Fitting a minibinder to the GldM C-terminal domain

The surface this binder covers is a patch of loops and short stretches of strand, where greasy side chains sit among arginines and exposed backbone. It belongs to a Bacteroidota protein containing the C-terminal domain of the gliding motility-associated protein GldM. All structures and binding effects here are computed, and none has been tested by experiment.

Target sequence: MDETAGNRLETVISNNLSNHDFYIRRSDIRVRQENVTMNLNASIKFRRPDSLMISVRSGIGVEAGKGFLTGDTVIVNDRFNRKLMVGDPEEIRSKYGIDPALIYVILGDLIVGKDDYRSLLNCQKGEFRRQYDVGGRTVEYTVDCQRKKVRKVYLEGDVRTGNITILLSGIVKDGNITYPEKIAINDDLKELDIEIQIKRIESPWSGSVGTVGGQGYRVVKIR

Starting binder, a helical protein of 89 residues: SRRRRRRRFRKLLKKLEKIVRKLLKDGSLKPEQKAAFYKLVADFLAKEDIDLDSPLVSAFLQFEVAIDTGKEKPIKKALKALKKAAKEL

This is the structural model for those sequences.
Amino acid sequence: MDETAGNRLETVISNNLSNHDFYIRRSDIRVRQENVTMNLNASIKFRRPDSLMISVRSGIGVEAGKGFLTGDTVIVNDRFNRKLMVGDPEEIRSKYGIDPALIYVILGDLIVGKDDYRSLLNCQKGEFRRQYDVGGRTVEYTVDCQRKKVRKVYLEGDVRTGNITILLSGIVKDGNITYPEKIAINDDLKELDIEIQIKRIESPWSGSVGTVGGQGYRVVKIR
Amino acid sequence: SRRRRRRRFRKLLKKLEKIVRKLLKDGSLKPEQKAAFYKLVADFLAKEDIDLDSPLVSAFLQFEVAIDTGKEKPIKKALKALKKAAKEL
Repeated sequence: MDETAGNRLETVISNNLSNHDFYIRRSDIRVRQENVTMNLNASIKFRRPDSLMISVRSGIGVEAGKGFLTGDTVIVNDRFNRKLMVGDPEEIRSKYGIDPALIYVILGDLIVGKDDYRSLLNCQKGEFRRQYDVGGRTVEYTVDCQRKKVRKVYLEGDVRTGNITILLSGIVKDGNITYPEKIAINDDLKELDIEIQIKRIESPWSGSVGTVGGQGYRVVKIR
Repeated sequence: SRRRRRRRFRKLLKKLEKIVRKLLKDGSLKPEQKAAFYKLVADFLAKEDIDLDSPLVSAFLQFEVAIDTGKEKPIKKALKALKKAAKEL
């Protein structure tokens, strides 16, 4: 741990995956809800400053869904229902209580306001833990001070949502990025457990983030 | 040809119905039976060059999810929807 050179939150934030062009070429996802288990595969393409494309493949090898996210746009191709859903991240947050930027938090990014970047990283026994109020919701990050990466997130529930715990483990450095090999998510209200294993990641990468598809689909606006 | 594609779908459907009967009798599929299911569907979709945006692909995805529930009513509903979507082959 380098307490003299990196004693501020911005050192953790500089390790955010979202500060790099990254491409998770393969991740394995296991979803368990109410005794039903699904196995999926996902890829994620990210291009700075904020373009993210996620593609999810089912066990039969078909892309089941695709999502495109920017700071002001959400587009989801739901191939199950043949719907193309379009929305505004701000509207989604206000209506569903879910910030679309949560995807970056799931990947181990420390997402806080810019006023907090220069805050001290006061480590105790190799970890730093602090609560933030984000959109009326309490978020607690636990930072691994040696690796300068988030290893646990706790999102306190409200009247509509359960408590969500995210555990990030197997934190490794590969070239210019640091990322968790394993991500475990629990939503206690929905009785939902998700396990993600990142199998192959590249940074930097070249190419297009692609398009969402969905030609001939019903278009639905998320309000 | 369209006739050949429909005949191959009917053959696939017979195999899928056998898997469903086994699933409903046993309550779950063994790992090798689930792998056989995935391969049967994946091979059909690739060989027949099925448009991913078509209703048939949506129906196969919904059938896959129904199989994972292990429950008769969702599975039979999804299988009926699959047969309906295949009429456009």

The binder's second and third helices meet the target loop around Ile60. The third helix, with the loop leading into it, also lies against the target's Arg79, Phe80 and Arg82. Each trial mutates the incumbent, the best design so far, and is compared with it. Mutations are always in the binder.

Trial 1 makes F37L and L52Y. The binder's Phe37 rests on target Ile60, while its loop residue Leu52 lies against target Arg79 and hydrogen-bonds to it through the backbone. Does predicted binding go down?

Result: Yes, it goes down. Tyr52 keeps the backbone bond and reaches target Val62, but Leu37 loses Ile60, and binder Asp53 loses its hydrogen bond to target Tyr217. Those losses probably outweigh the new contact.

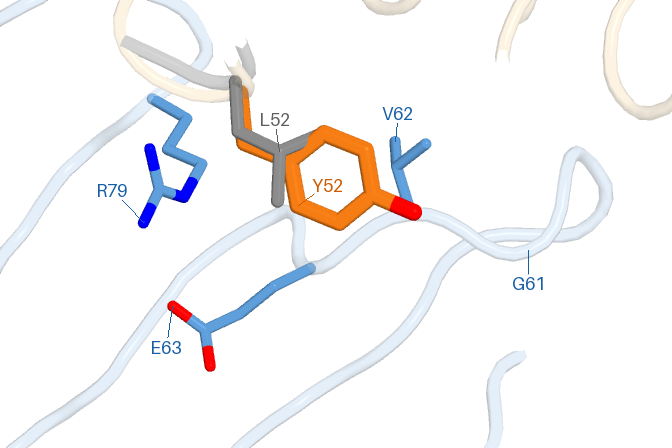
L52Y beside target Val62 and Arg79, with the old side chain gray, the new one orange and target residues blue. The close-ups each come from a single predicted structure, whose polar contacts are dashed; the text goes by what most predictions agree on, which may be fewer bonds.

Trial 2 makes K34E and D53I. Lys34 has no lasting target contact, whereas Asp53 forms a salt bridge with target Arg79 and hydrogen bonds with Arg82 and Tyr217. Is this a help, a hindrance or neither?

Result: A large hindrance to predicted binding, with no reliable pose. Isoleucine cannot form the salt bridge, though the charge reversal at 34 may also matter.

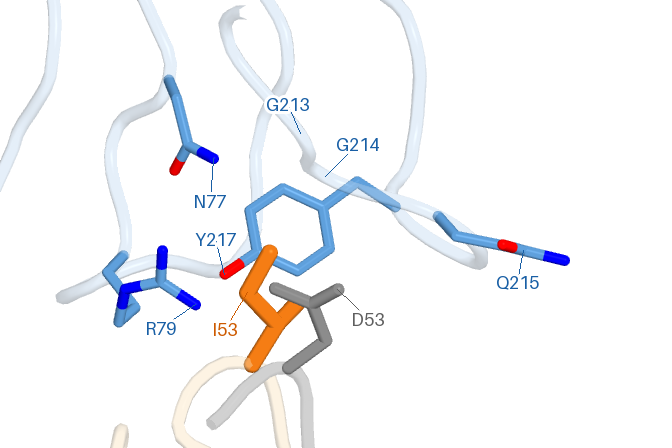
D53I overlaid on the incumbent's pose, near target Arg79 and Tyr217.

Trial 3 makes V57F and F60Y, both in the third helix. Val57 sits against target Arg79, and binder Phe60 grazes target Ile60. Do they strengthen the binder's hold?

Result: No, predicted binding is far weaker, and the binder has no dependable placement. A phenyl ring may be too bulky for valine's space.

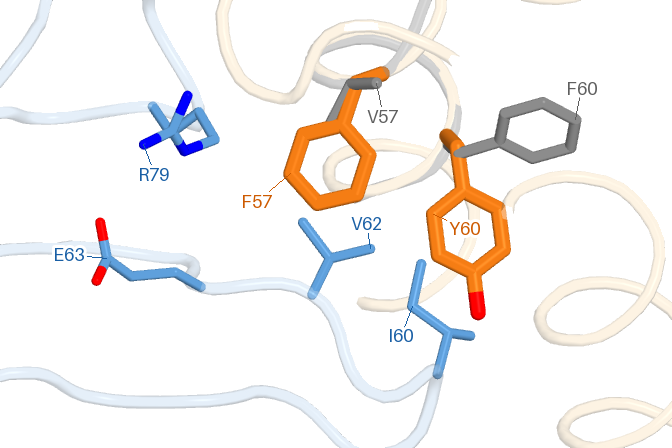
V57F and F60Y overlaid on the incumbent's pose, near target Ile60, Val62 and Arg79.

Trial 4 makes Y38Q and D68A. Tyr38 lies on target Gly59 and Ile60, and Asp68 brushes target Val36, Thr37 and Met38. Does predicted binding drop?

Result: No, it rises, and this becomes the incumbent. Gln38 keeps tyrosine's contacts, binder Ala68 and Glu64 settle against target Met38, and binder Ala42 reaches Ile60. Removing a charge beside methionine and slimming position 38 may allow a closer fit, though neither is tested alone.

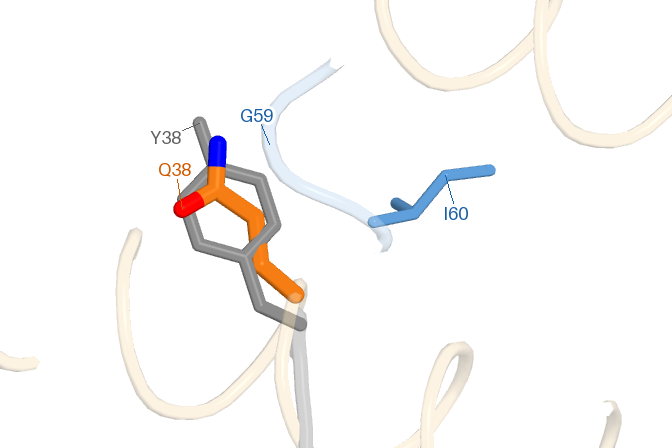
Y38Q beside target Gly59 and Ile60.

Trial 5 makes R8G and L40N, in the first and second helices. Neither original residue keeps contact with the target. What is the verdict: help, hindrance or neither?

Result: Neither, as predicted binding stays about level, so the incumbent stands. The replacements also stay clear of the target, which probably explains the indifference.

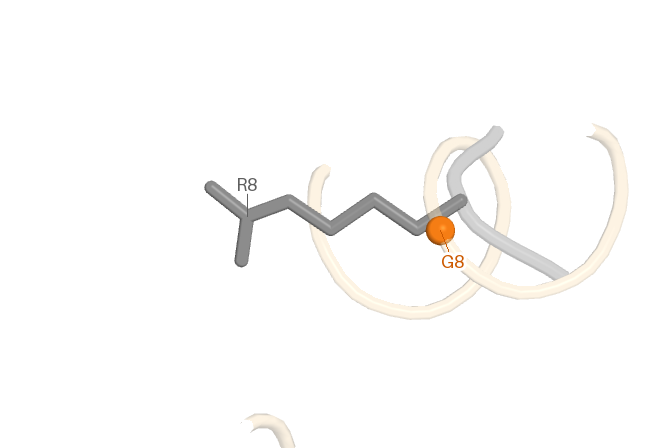
R8G, with no target residue close enough to draw.

Trial 6 makes Q38R and L52T. Gln38 covers target Gly59 and Ile60, and Leu52 now touches target Val62 as well as Arg79. Does the grip tighten?

Result: No, predicted binding weakens. Arg38 keeps glutamine's contacts and Thr52 holds Arg79 but leaves Val62. Binder Asp53 trades its bond to target Tyr217 for one to Gln215, and binder Val57 slips off Arg79. This rearrangement may be the cost, as may added positive charge near an arginine-bearing surface.

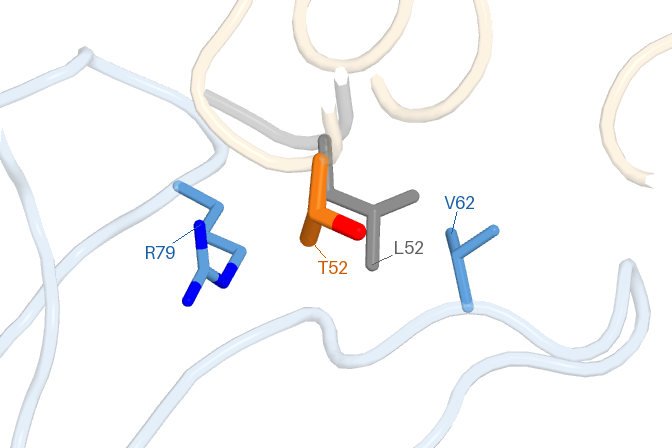
L52T beside target Val62 and Arg79.

Trial 7 makes F37W and D53Y. Phe37 leans on target Ile60, and Asp53 links target Arg79, Arg82 and Tyr217. Does predicted binding fall?

Result: No, it stays about level, and the incumbent remains. Trp37 still meets Ile60. Tyr53 gives up the salt bridge but keeps the backbone bond to Arg82, bonds to the backbone of target Gly214 and lies against Tyr217. These contacts may compensate, so a charge at 53 appears dispensable.

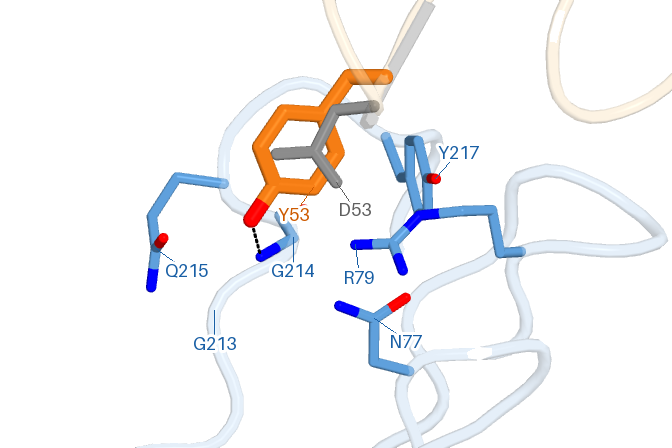
D53Y among target Arg79, Gly214 and Tyr217.

Trial 8 makes Q38I and E64F. Gln38 touches target Gly59 and Ile60. Glu64 hydrogen-bonds to target Ser58 and the backbone of Gly59 and Ile60, and lies against Met38. Do these help, hurt or do neither?

Result: They hurt predicted binding badly, leaving no trustworthy pose. A carboxylate suits a loop that offers hydrogen-bond donors, and phenylalanine would probably crowd those groups while leaving them unpaired.

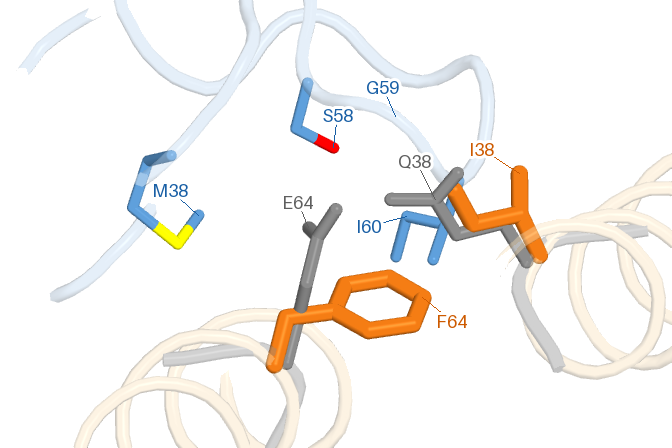
E64F and Q38I overlaid on the incumbent's pose, near target Met38, Ser58, Gly59 and Ile60.

Trial 9 makes L61H and Q62M. Leu61 nestles among target Ile60, Val62, Ala64, Arg79 and Phe80, and Gln62 hydrogen-bonds to the Phe80 backbone. Is the hold any stronger?

Result: No, it is predicted to be much weaker, with no settled pose. Histidine brings polarity into a largely greasy hollow and methionine cannot replace the amide's bond, so either could be responsible.

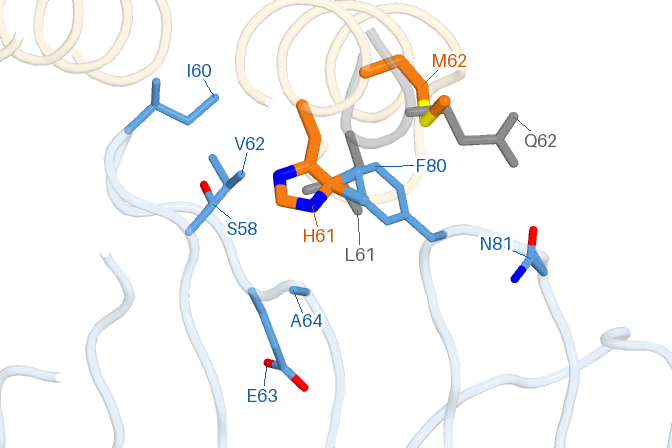
L61H and Q62M near target Ile60, Val62, Ala64 and Phe80.

Trial 10 makes S58Q and E64A. The binder's Ser58 bonds to the target's Phe80 backbone and touches Arg82, while Glu64 bonds to the target's Ser58 to Ile60 loop. Does predicted binding decline?

Result: Yes, steeply, and the model cannot place the binder reliably. Alanine removes the bonds to the loop, and glutamine may be too long for serine's spot.

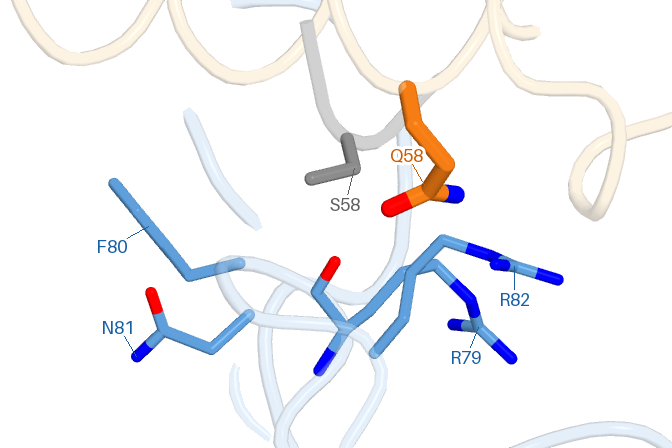
S58Q overlaid on the incumbent's pose, near target Arg79, Phe80 and Arg82.

Trial 11 makes F60I and E64D. Binder Phe60 only skims target Ile60, next to where Glu64 makes its hydrogen bonds. Help, hindrance or neither?

Result: A hindrance to predicted binding. The new isoleucine is just as peripheral, Asp64 only grazes the loop, and binder Ala42 and Val57 lose target Ile60 and Val62 respectively. Aspartate keeps the charge but, one carbon shorter, seems to fall short in this pairing.

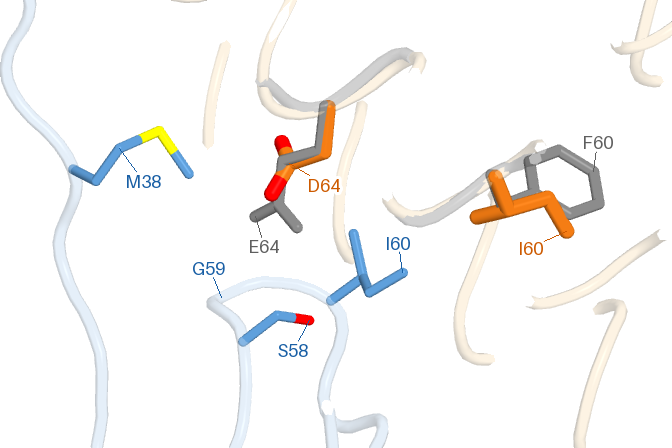
E64D and F60I near target Met38, Ser58, Gly59 and Ile60.

Trial 12 makes V41I and L61E. Val41 presses on target Ile60, and Leu61 fills the hollow between target Ile60 and Phe80. Does this firm up binding?

Result: No, predicted binding is far weaker, and no convincing pose emerges. Burying a charge among nonpolar groups is the likeliest cause, consistent with the histidine trial, though the larger Ile41 could contribute.

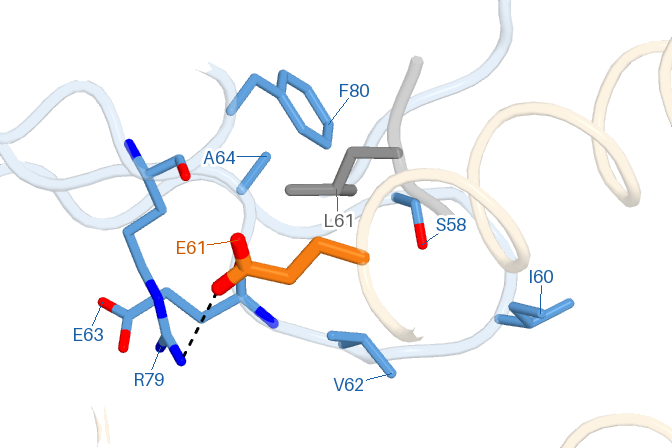
L61E among target Ile60, Val62, Ala64, Arg79 and Phe80.

Trial 13 makes A42G and E64D. Ala42 touches target Ile60, and Glu64 bonds to the same loop. Does predicted binding suffer?

Result: No, it stays about level, and the incumbent is kept. Gly42 hardly reaches Ile60, but this time Asp64 retains the bond to target Ser58 and rests on Ile60. Aspartate can apparently serve, depending on its neighbors: Phe60 is intact here, and glycine may let the loop come closer.

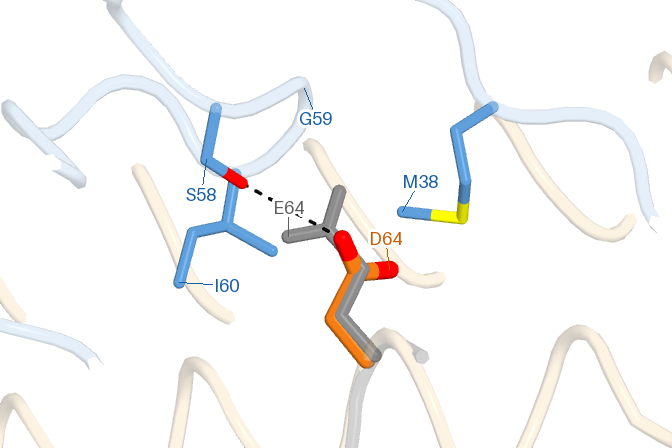
E64D near target Ser58, Gly59 and Ile60.

Trial 14 makes L52Q and Q62N. Leu52 touches target Val62 and Arg79, bonding to the latter through its backbone, and Gln62 touches Phe80 and bonds to its backbone. Are these a help, a hindrance or neither?

Result: A help to predicted binding, and this is the new incumbent. Both new residues keep their hydrogen bonds but shed the packing. Binder Asp53 gains a bond to the target's Gln215 backbone, while binder Ser58 loses its bond to Phe80. The contacts do not clearly explain the gain.

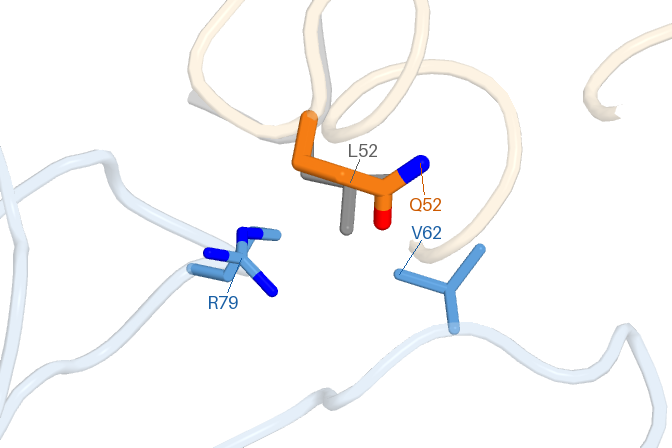
L52Q beside target Val62 and Arg79.

Trial 15 makes A42M and E64S. Both original residues touch target Ile60, and Glu64 also bonds to target Ser58 and Gly59. Does the binder hold on more tightly?

Result: No, predicted binding is much weaker, and the pose shifts. Met42 extends to target Gly61 and Val62, but Ser64 loses the hydrogen bonds and binder Val41 leaves Ile60. Serine is probably too short to anchor the loop, and methionine may push the helix aside.

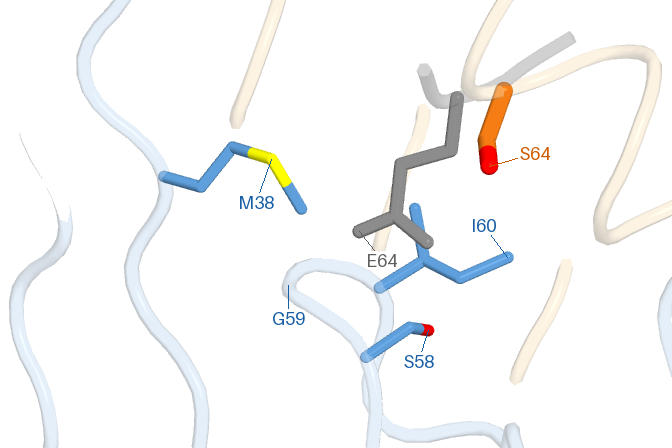
E64S near target Met38, Ser58, Gly59 and Ile60.

Trial 16 makes A42I and T69S. Ala42 sits on target Ile60 and Thr69 on target Val36. Does predicted binding go down?

Result: No, it holds roughly steady, leaving the incumbent in place. Ile42 stays on Ile60 and binder Phe37 picks up contact there, while Ser69 scarcely reaches Val36. Small gains and losses may cancel.

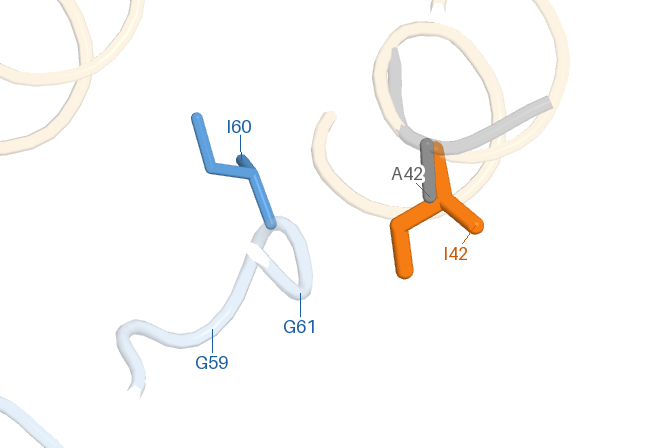
A42I beside target Gly59, Ile60 and Gly61.

Trial 17 makes F60E and E64A. Binder Phe60 brushes target Ile60, and Glu64 bonds to target Ser58 and Gly59. How does this pair fare: help, hindrance or neither?

Result: A major hindrance to predicted binding, with no credible pose. A carboxylate at 60 apparently cannot substitute for the one at 64, and losing phenylalanine may also loosen the binder's own packing.

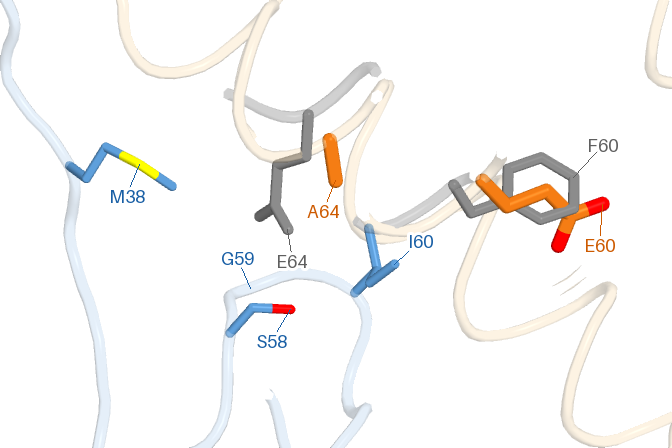
E64A and F60E overlaid on the incumbent's pose, near target Ser58, Gly59 and Ile60.

Trial 18 makes K34Y and Q38M. Lys34 lightly touches target Thr37, and Gln38 lies over target Gly59 and Ile60. Do they strengthen binding?

Result: No, predicted binding is far weaker. Tyr34 makes no lasting contact and the binder's Met38 keeps glutamine's partners, changes too small to explain the drop.

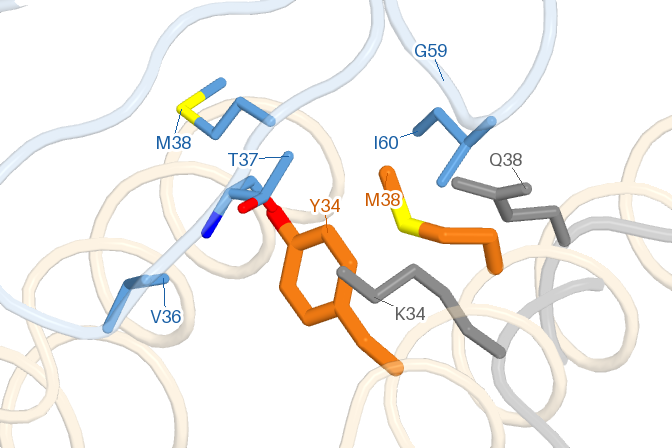
Q38M and K34Y near target Thr37, Gly59 and Ile60.

The best design overall comes from trial 14 and carries Y38Q, L52Q, Q62N and D68A. Its modeled interface is confident, and it is predicted to bind far better than the start.

Final sequence: SRRRRRRRFRKLLKKLEKIVRKLLKDGSLKPEQKAAFQKLVADFLAKEDIDQDSPLVSAFLNFEVAIATGKEKPIKKALKALKKAAKEL

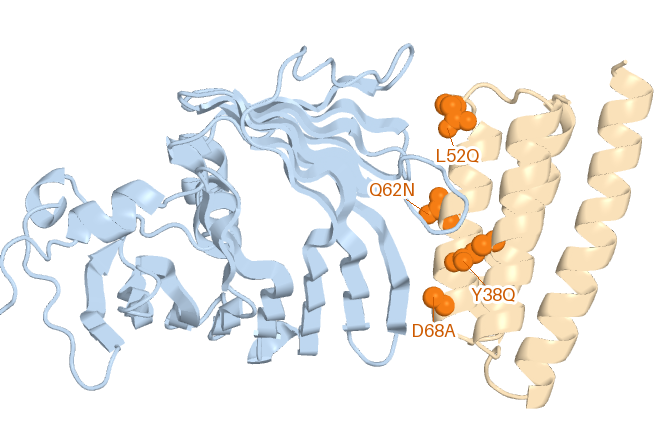
The final complex, with the target pale blue, the binder pale orange and side chains that differ from the start as orange spheres.

The predictions favor a nonpolar center held by well-placed hydrogen bonds. Binder position 61 suits leucine, filling the hollow between target Ile60 and Phe80, and position 64 wants a carboxylate, preferably glutamate, reaching target Ser58 and Gly59. Compact nonpolar residues at binder 41, 42, 57 and 65 cover the target's Ile60, Val62, Met38 and Phe80. At 53, aspartate pairs with target Arg79 and Tyr217, although tyrosine is tolerated alongside Trp37. Glutamine at 38 with alanine at 68, and glutamine at 52 with asparagine at 62, are favored as pairs.

The same predictions argue against polar or charged side chains at 61 and against losing the acid at 64. Extra bulk at 57 or 58 and replacement of Lys34 also look risky, though each of these was tried only alongside another mutation.